The target was a bacterial protein containing a peptidase S24/S26A/S26B/S26C domain, and the binder was a 125-residue nanobody. All structures and changes in binding described here were computed, not measured in the laboratory.

Target sequence: MDERQWAIVAVDALARGEVVQVRPRGHSMRGRIEDGSRVTLAPCLPDDLAVGDVVLARVRGWLLVLHQIVDIQAGRFQIGTTSGRIDGWVSAADIVGRVIAVEESDESFHEI

Starting nanobody: QVQLVESGGGSVQAGGSLRLSCAASGNTSRAFAKGWFRQGPGKEREGVASIYDDSGWIYYTDSVKGRFTISQDNAKNTIYLQMNSLKPEDTAMYFCAGLDDDDIDDDDDGEDEYWGRGTQVTVSS

In silico complex, binder last:
Amino acid sequence: MDERQWAIVAVDALARGEVVQVRPRGHSMRGRIEDGSRVTLAPCLPDDLAVGDVVLARVRGWLLVLHQIVDIQAGRFQIGTTSGRIDGWVSAADIVGRVIAVEESDESFHEI
Amino acid sequence: QVQLVESGGGSVQAGGSLRLSCAASGNTSRAFAKGWFRQGPGKEREGVASIYDDSGWIYYTDSVKGRFTISQDNAKNTIYLQMNSLKPEDTAMYFCAGLDDDDIDDDDDGEDEYWGRGTQVTVSS
């Protein structure tokens, strides 16, 4: 299974104006969104976006990431991770959706 | 390492068509994305069209929607870009590229990009 399939599912739904739940994989947002958390994404308007928002964005022309807005200048958005890595600047058209809820996985835990 | 070789570029009149091919040497079946980029005179390189491998999801930049079609033949390790209704602003060096997803646990940026040498497309008014 492609570890980024969740992003494709999300883009498809968000392009239709739908709210969607996905389980992103990876550690780029550790401390805010842990690996395997259930994330709710919604369509968004550029005027509603702020520094600190977590967005599904297309960076570097093709890479879909679930990262945070770290700066906004002249209608462009700088995207980065919780570790401080900067993906770059994108336009409003590159922002597909915004995270509106995060839930940890509902997992049973058993000690031996 | 994967090597990419583009072909099919050239000069055409506005309204014409070209088909670009990108042949890969090596195994690209594990690529997360494959696609075409272009760099016009005095411009930054931009994404044109991409295929996201396992889902078959396709992205086009707005300026080419309805005119360009990306496709792939995985048995031949080849992707294509059919370019119809060409305009002078489509004049650019066109690059084939691939993006391997080697390890998602490394901040979602453990991917390796690999690029072809490019093929020139020139559209005369």
């Amino acid at each position: 299974m492609d570890e980024r399939q969740w992003a494709i599912v999300a883009v498809d739904a968000l392009a239709r104006g739908e709210v969607v739940q996905v389980r992103p994989r990876g550690h780029s947002m550790r401390g805010r969104i842990e690996d395997g958390s259930r994330v709710t994404l919604a369509p968004c308007l550029p005027d509603d976006l702020a520094v600190g928002d977590v967005v599904l964005a297309r960076v570097r022309g093709w890479l879909l990431v679930l990262h945070q807005i770290v700066d906004i200048q002249a209608g462009r958005f700088q995207i980065g991770t919780t570790s401080g890595r900067i993906d770059g600047w994108v336009s409003a058209a590159d922002i597909v959706g915004r995270v509106i809820a995060v839930e940890e996985s509902d997992e049973s835990f058993h000690e031996i | 390492q994967v090597q990419l070789v583009e072909s099919g570029g050239g000069s055409v009149q506005a309204g014409g068509s070209l088909r670009l091919s990108c042949a890969a040497s090596g195994n690209t079946s594990r690529a997360f994305a494959k696609g075409w980029f272009r760099q016009g005179p005095g411009k930054e390189r931009e994404g044109v069209a991409s295929i996201y491998d396992d889902s078959g999801w396709i992205y086009y930049t707005d300026s080419v929607k309805g005119r360009f079609t990306i496709s792939q033949d995985n048995a031949k390790n080849t992707i294509y870009l059919q370019m119809n209704s060409l305009k002078p602003e489509d004049t650019a060096m066109y690059f084939c590229a691939g993006l391997d997803d080697d390890d998602i646990d490394d901040d979602d940026d453990g991917e390796d990009e690999y690029w072809g040498r490019g093929t020139q497309v020139t559209v005369s008014s």

The site on the target combined a helix bearing R4, I8 and V11, strand residues R58, W62, L63 and L64, and loops carrying D2, R30 and R60. The starting nanobody gathered nonpolar side chains around target W62, while its acidic CDR3 paired with target arginines. Numbering runs sequentially along each chain rather than following an antibody scheme. Each variant was built on, and compared with, the best design so far, called the parent.

## Variant 1: I104→G

Binder I104, in CDR3, lay against target E3 and R25. After I104→G, the predicted affinity was about the same, and the parent was retained. Glycine made no lasting contact, suggesting that the isoleucine had gained little from these charged neighbors.

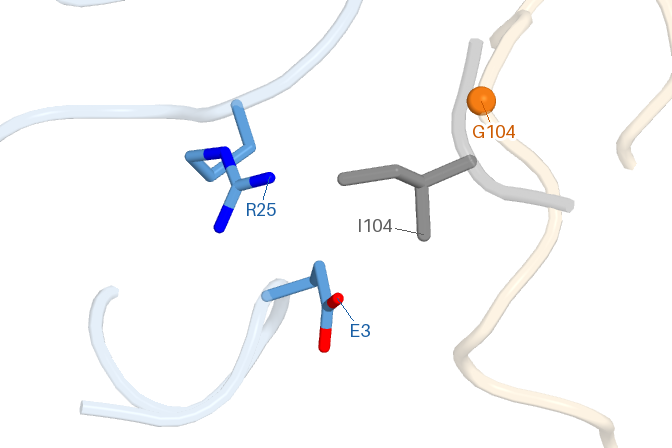
I104→G near target E3 and R25, with the old side chain gray, the new one orange and target residues blue, as in all close-ups. The close-ups each come from a single predicted structure, whose polar contacts are dashed; the text goes by what most predictions agree on, which may be fewer bonds.

## Variant 2: K34→M

Binder K34, in CDR1, only grazed target W62. The K34→M variant matched the parent in predicted binding and was set aside. Methionine made equally marginal contact, so the charge here apparently mattered little.

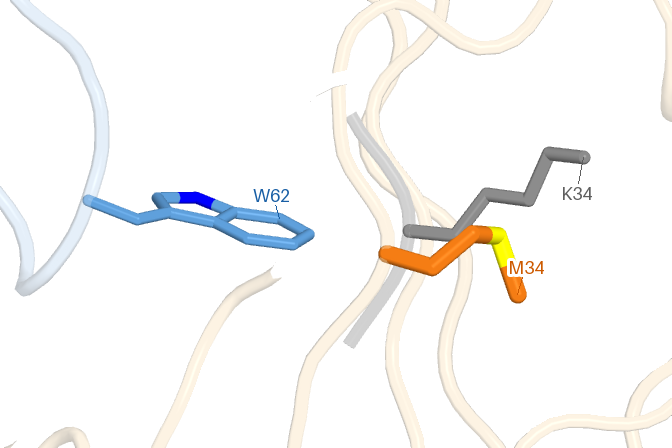
K34→M beside target W62.

## Variant 3: G35→P/D54→N/W57→N/D107→Q

In the binder, G35 skimmed target W62, D54 sat against the like-charged D2, W57 rested on V11, and D107 formed a salt bridge with R30. The set was predicted to be detrimental to binding and was discarded. No reliable docking emerged. Proline may have strained the backbone, or the lost aromatic ring or charge may have mattered, but these effects could not be separated.

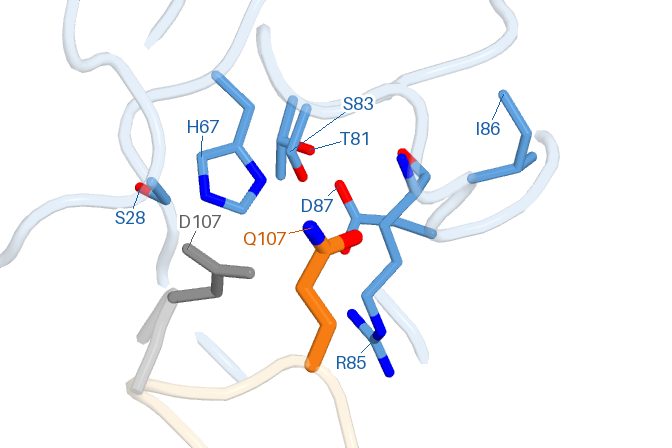
D107→Q, superposed on the parent's pose, near target S28, T81, S83 and R85.

## Variant 4: K34→G/G35→T/S55→A

Binder K34 and G35 lay at the fringe of target W62, and S55, in CDR2, touched I8. With these substitutions, binding was expected to weaken, and the parent stood. The placement of the nanobody again became uncertain. Both this variant and the previous one replaced G35, hinting at little room there, although neither isolated it.

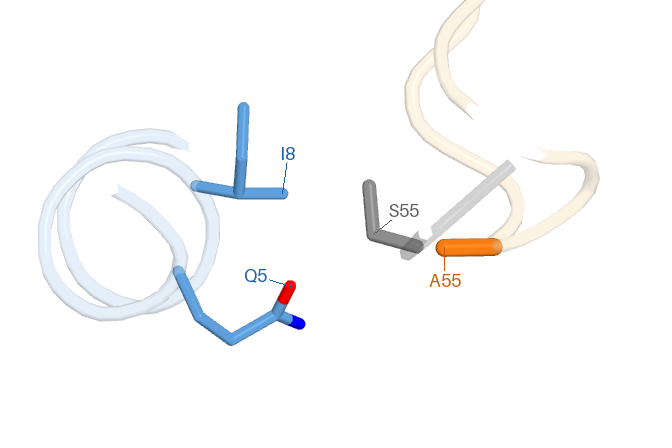
S55→A, superposed on the parent's pose, beside target Q5 and I8.

## Variant 5: G110→D

Binder G110, in CDR3, had no persistent partner on the target. In predicted binding, G110→D tied with the parent and was not adopted. The aspartate only brushed target R60, probably too loosely for the opposite charges to help.

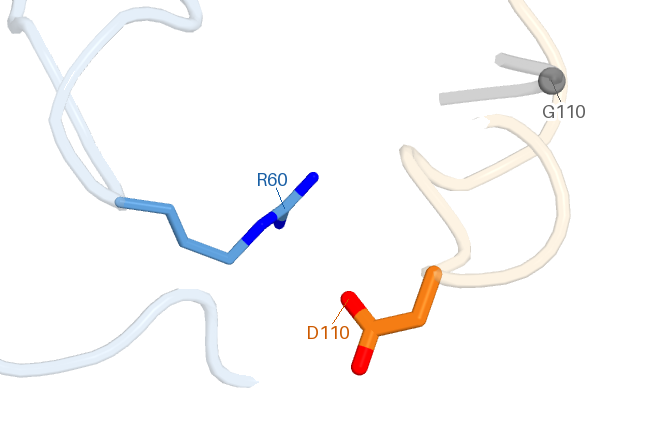
G110→D near target R60, with the parent superposed on the variant's pose.

## Variant 6: W57→Y

Binder W57, in CDR2, rested on V11 of the target helix. The computed effect of W57→Y on binding was favorable, and the variant became the parent. Tyrosine preserved the V11 contact. Its smaller ring and hydroxyl may have better suited a nonpolar patch bordered by charged residues, and in later models it hydrogen-bonded to target R58.

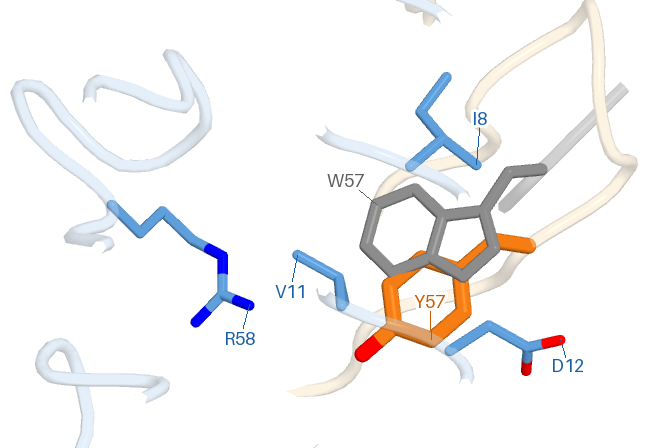
W57→Y among target I8, V11, D12 and R58.

## Variant 7: A33→L

Binder A33, in CDR1, touched target W62. After A33→L, the predicted affinity was much higher, and the substitution was carried forward. Leucine reached both W62 and L63 of the target, probably filling hydrophobic space that alanine had left open.

Its neighbors also shifted. Binder F32 exchanged target I8 for L63, while binder Y52 left W62, settled against R4 and moved its hydrogen bond from the backbone of W62 to that of L64.

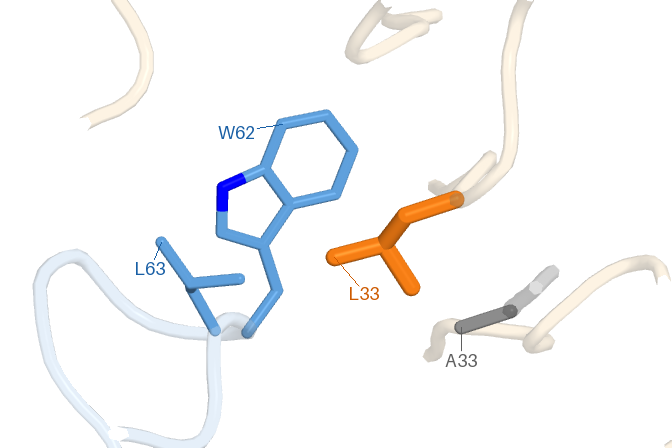
A33→L against target W62 and L63.

## Variant 8: L99→A

Binder L99, in CDR3, contacted both W62 and L63 of the target. The L99→A variant fell far below the parent in predicted binding and was dropped. Alanine retained W62 but no longer reached L63. In this parent, a new hydrogen bond from binder E113 to target W62 apparently did not make up for the lost packing.

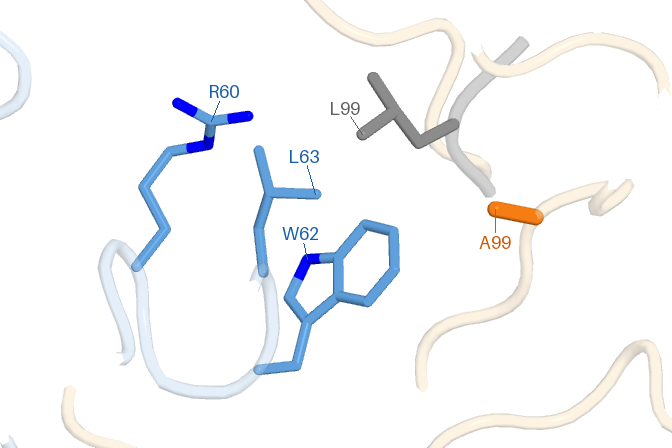
L99→A near target R60, W62 and L63.

## Variant 9: D54→S/S55→V/G110→D

Binder D54 lay against target M1 and close to the acidic D2, S55 grazed Q5 and I8, and G110 grazed R60. Together the substitutions were judged likely to impair binding, and none was kept.

S54 hydrogen-bonded to target D2, V55 pressed on Q5 and I8, and D110 found no stable partner. Binder D107 gained a hydrogen bond to target S83, while Y52 lost R4 and bonded again to the W62 backbone. Valine may have nudged CDR2 out of position, but no single cause was established.

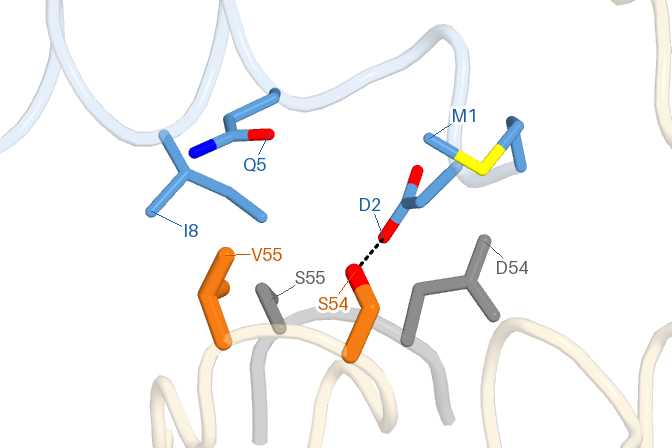
D54→S and S55→V beside target M1, D2, Q5 and I8.

## Variant 10: A31→V/I58→A/D100→T/I104→D

None of these binder residues, spread over the three CDRs, made sustained contact with the target. With the set applied, binding was expected to strengthen, and the variant became the parent.

The replacements also stayed clear of the target. However, the backbones of binder D105 and D106 gained hydrogen bonds to target H27 and R30, respectively, and binder D108 settled on S28. The benefit was plausibly indirect, through the shape of CDR3, and could not be assigned to one substitution.

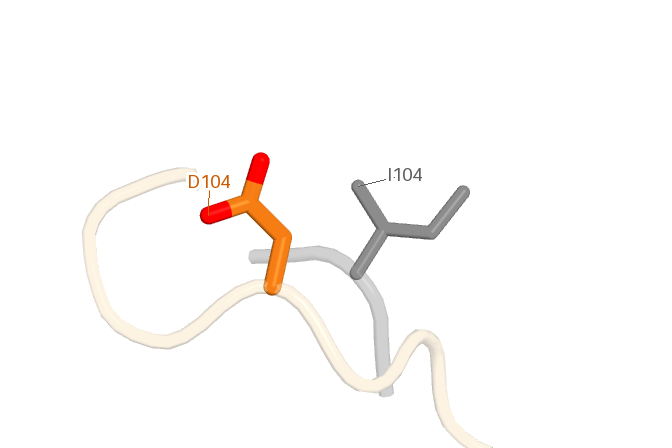
I104→D, with no target residue close enough to be drawn.

## Variant 11: K34→M/D54→S/L99→A

Binder K34 skimmed target W62, D54 touched M1, and L99 contacted W62 and L63. Against the parent, the predicted advantage went to the variant, and all three substitutions were carried forward.

M34 remained peripheral, and S54 hydrogen-bonded to target D2. A99 touched only W62, which binder E113 now packed against and hydrogen-bonded to. The contacts did not fully explain the result, since L99→A alone had been very costly and D54→S had appeared in a losing set. The altered CDR3 or the accompanying substitutions may have changed what these positions required.

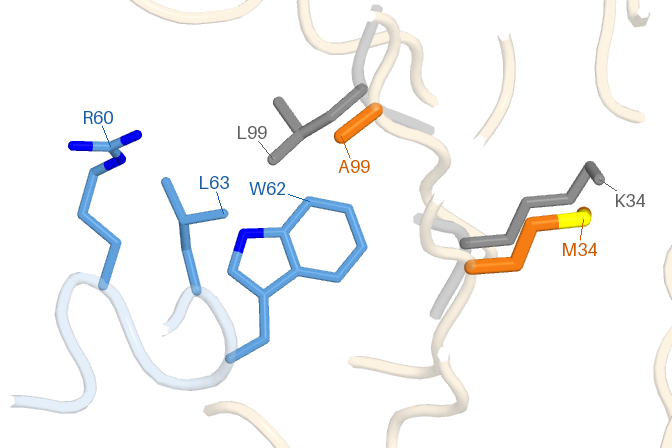
L99→A and K34→M near target R60, W62 and L63.

## Variant 12: E111→Q

Binder E111, in CDR3, formed salt bridges with target R4 and R60 and lay against L63. The computed effect of E111→Q on binding was roughly neutral, leaving the parent in place. Glutamine kept the L63 contact but lost the salt bridges. Binder D109 engaged target G26 and the H27 backbone, while D105 released H27 and D108 left T81. Either the ion pairs contributed little or this rearrangement offset their loss.

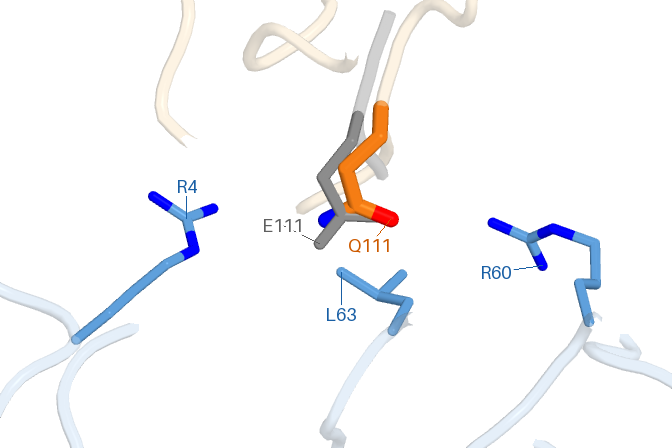
E111→Q among target R4, R60 and L63.

## Variant 13: F32→W/G35→D/D106→E

Binder F32 lay against target R4 and L63, G35 grazed W62, and the D106 backbone hydrogen-bonded to R30. After these substitutions, the predicted affinity was much lower, and the set was rejected. No dependable binding geometry was found. A larger ring at position 32 or a charge beside target W62 could each have disturbed the hydrophobic cluster.

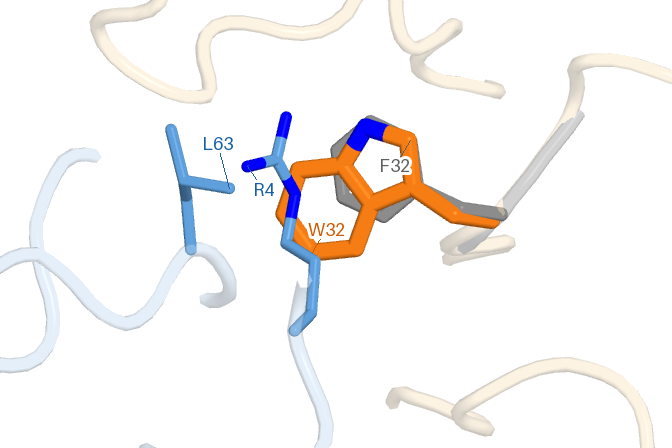
F32→W, superposed on the parent's pose, beside target R4 and L63.

## Variant 14: D105→H

Binder D105 hydrogen-bonded through its backbone to target H27. The D105→H variant stood about level with the parent in predicted binding and was not kept. Histidine held no regular contact, suggesting that the bond was dispensable.

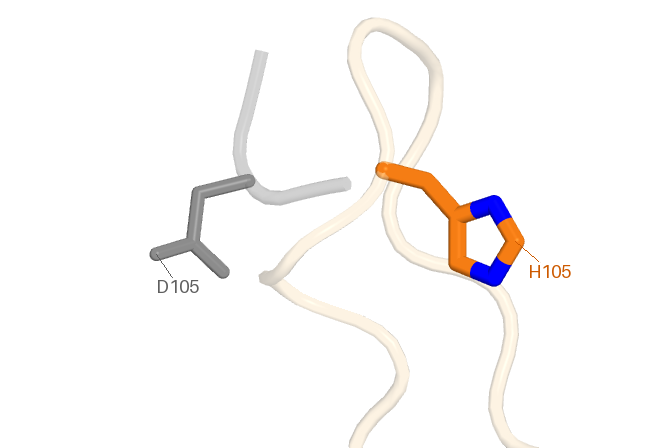
D105→H, with the parent superposed on the variant's pose and no target residue close enough to be drawn.

## Variant 15: F32→Y

Binder F32, in CDR1, contacted target R4 and L63. F32→Y was predicted to harm binding, so phenylalanine stayed. Tyrosine kept R4 but lost L63, as did binder L33. The hydrogen bonds from binder Y52 to target L64 and from binder Y57 to target R58 also disappeared. The added hydroxyl probably fitted poorly and displaced the neighboring contacts.

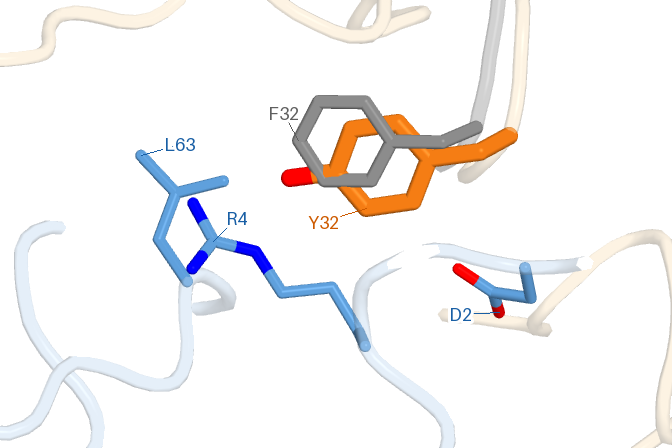
F32→Y near target D2, R4 and L63.

## Variant 16: F32→T/S50→N/G98→P

Binder F32 rested on target R4 and L63, S50 lay against W62, and G98 just reached W62. With this set, binding was expected to weaken sharply, and the parent was retained. The model could not place the nanobody with confidence. Loss of the ring, crowding near W62 and a constrained CDR3 backbone were all possible causes.

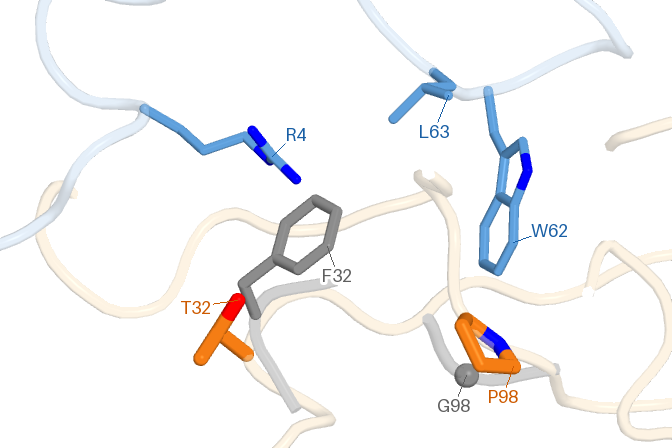
F32→T and G98→P, superposed on the parent's pose, near target R4, W62 and L63.

## The final design

Variant 11 was the best overall, with a confidently modelled interface and far better predicted binding than the starting nanobody. It carried A31→V/A33→L/K34→M/D54→S/W57→Y/I58→A/L99→A/D100→T/I104→D.

Final nanobody: QVQLVESGGGSVQAGGSLRLSCAASGNTSRVFLMGWFRQGPGKEREGVASIYDSSGYAYYTDSVKGRFTISQDNAKNTIYLQMNSLKPEDTAMYFCAGATDDDDDDDDDGEDEYWGRGTQVTVSS

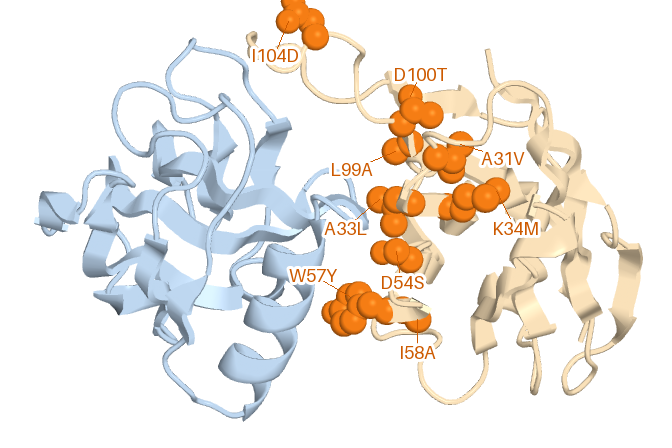
The final complex, with the target pale blue, the binder pale orange and side chains that differ from the start shown as orange spheres.

## What the target wants from a binder

The predictions favored close, largely nonpolar packing around target W62 and L63. Binder L33 reached both and gave the largest gain from a single substitution. F37, S50, A97 and A99 also surrounded W62, while F32 spanned R4 and L63. Position 99 depended on context, with alanine succeeding only alongside other changes.

Along the target helix and adjoining strand, the models favored aromatic side chains able to hydrogen-bond. Binder Y52 covered R4 and I8 and bonded to the L64 backbone, while Y57 covered I8 and V11 and bonded to R58. Small, neutral S54 bonded to target D2, although its benefit was never isolated.

Acidic CDR3 residues complemented the target's arginines: D101 paired with R4, D108 with R85, E113 with R60, and E111 with R4 and R60. Not every polar contact appeared necessary, since positions 105 and 111 tolerated loss of their charge.

The predictions argued against adding a hydroxyl to binder F32 and, less directly, against resizing it or replacing G35. Every variant altered at either position fared worse, though only F32→Y was tested alone.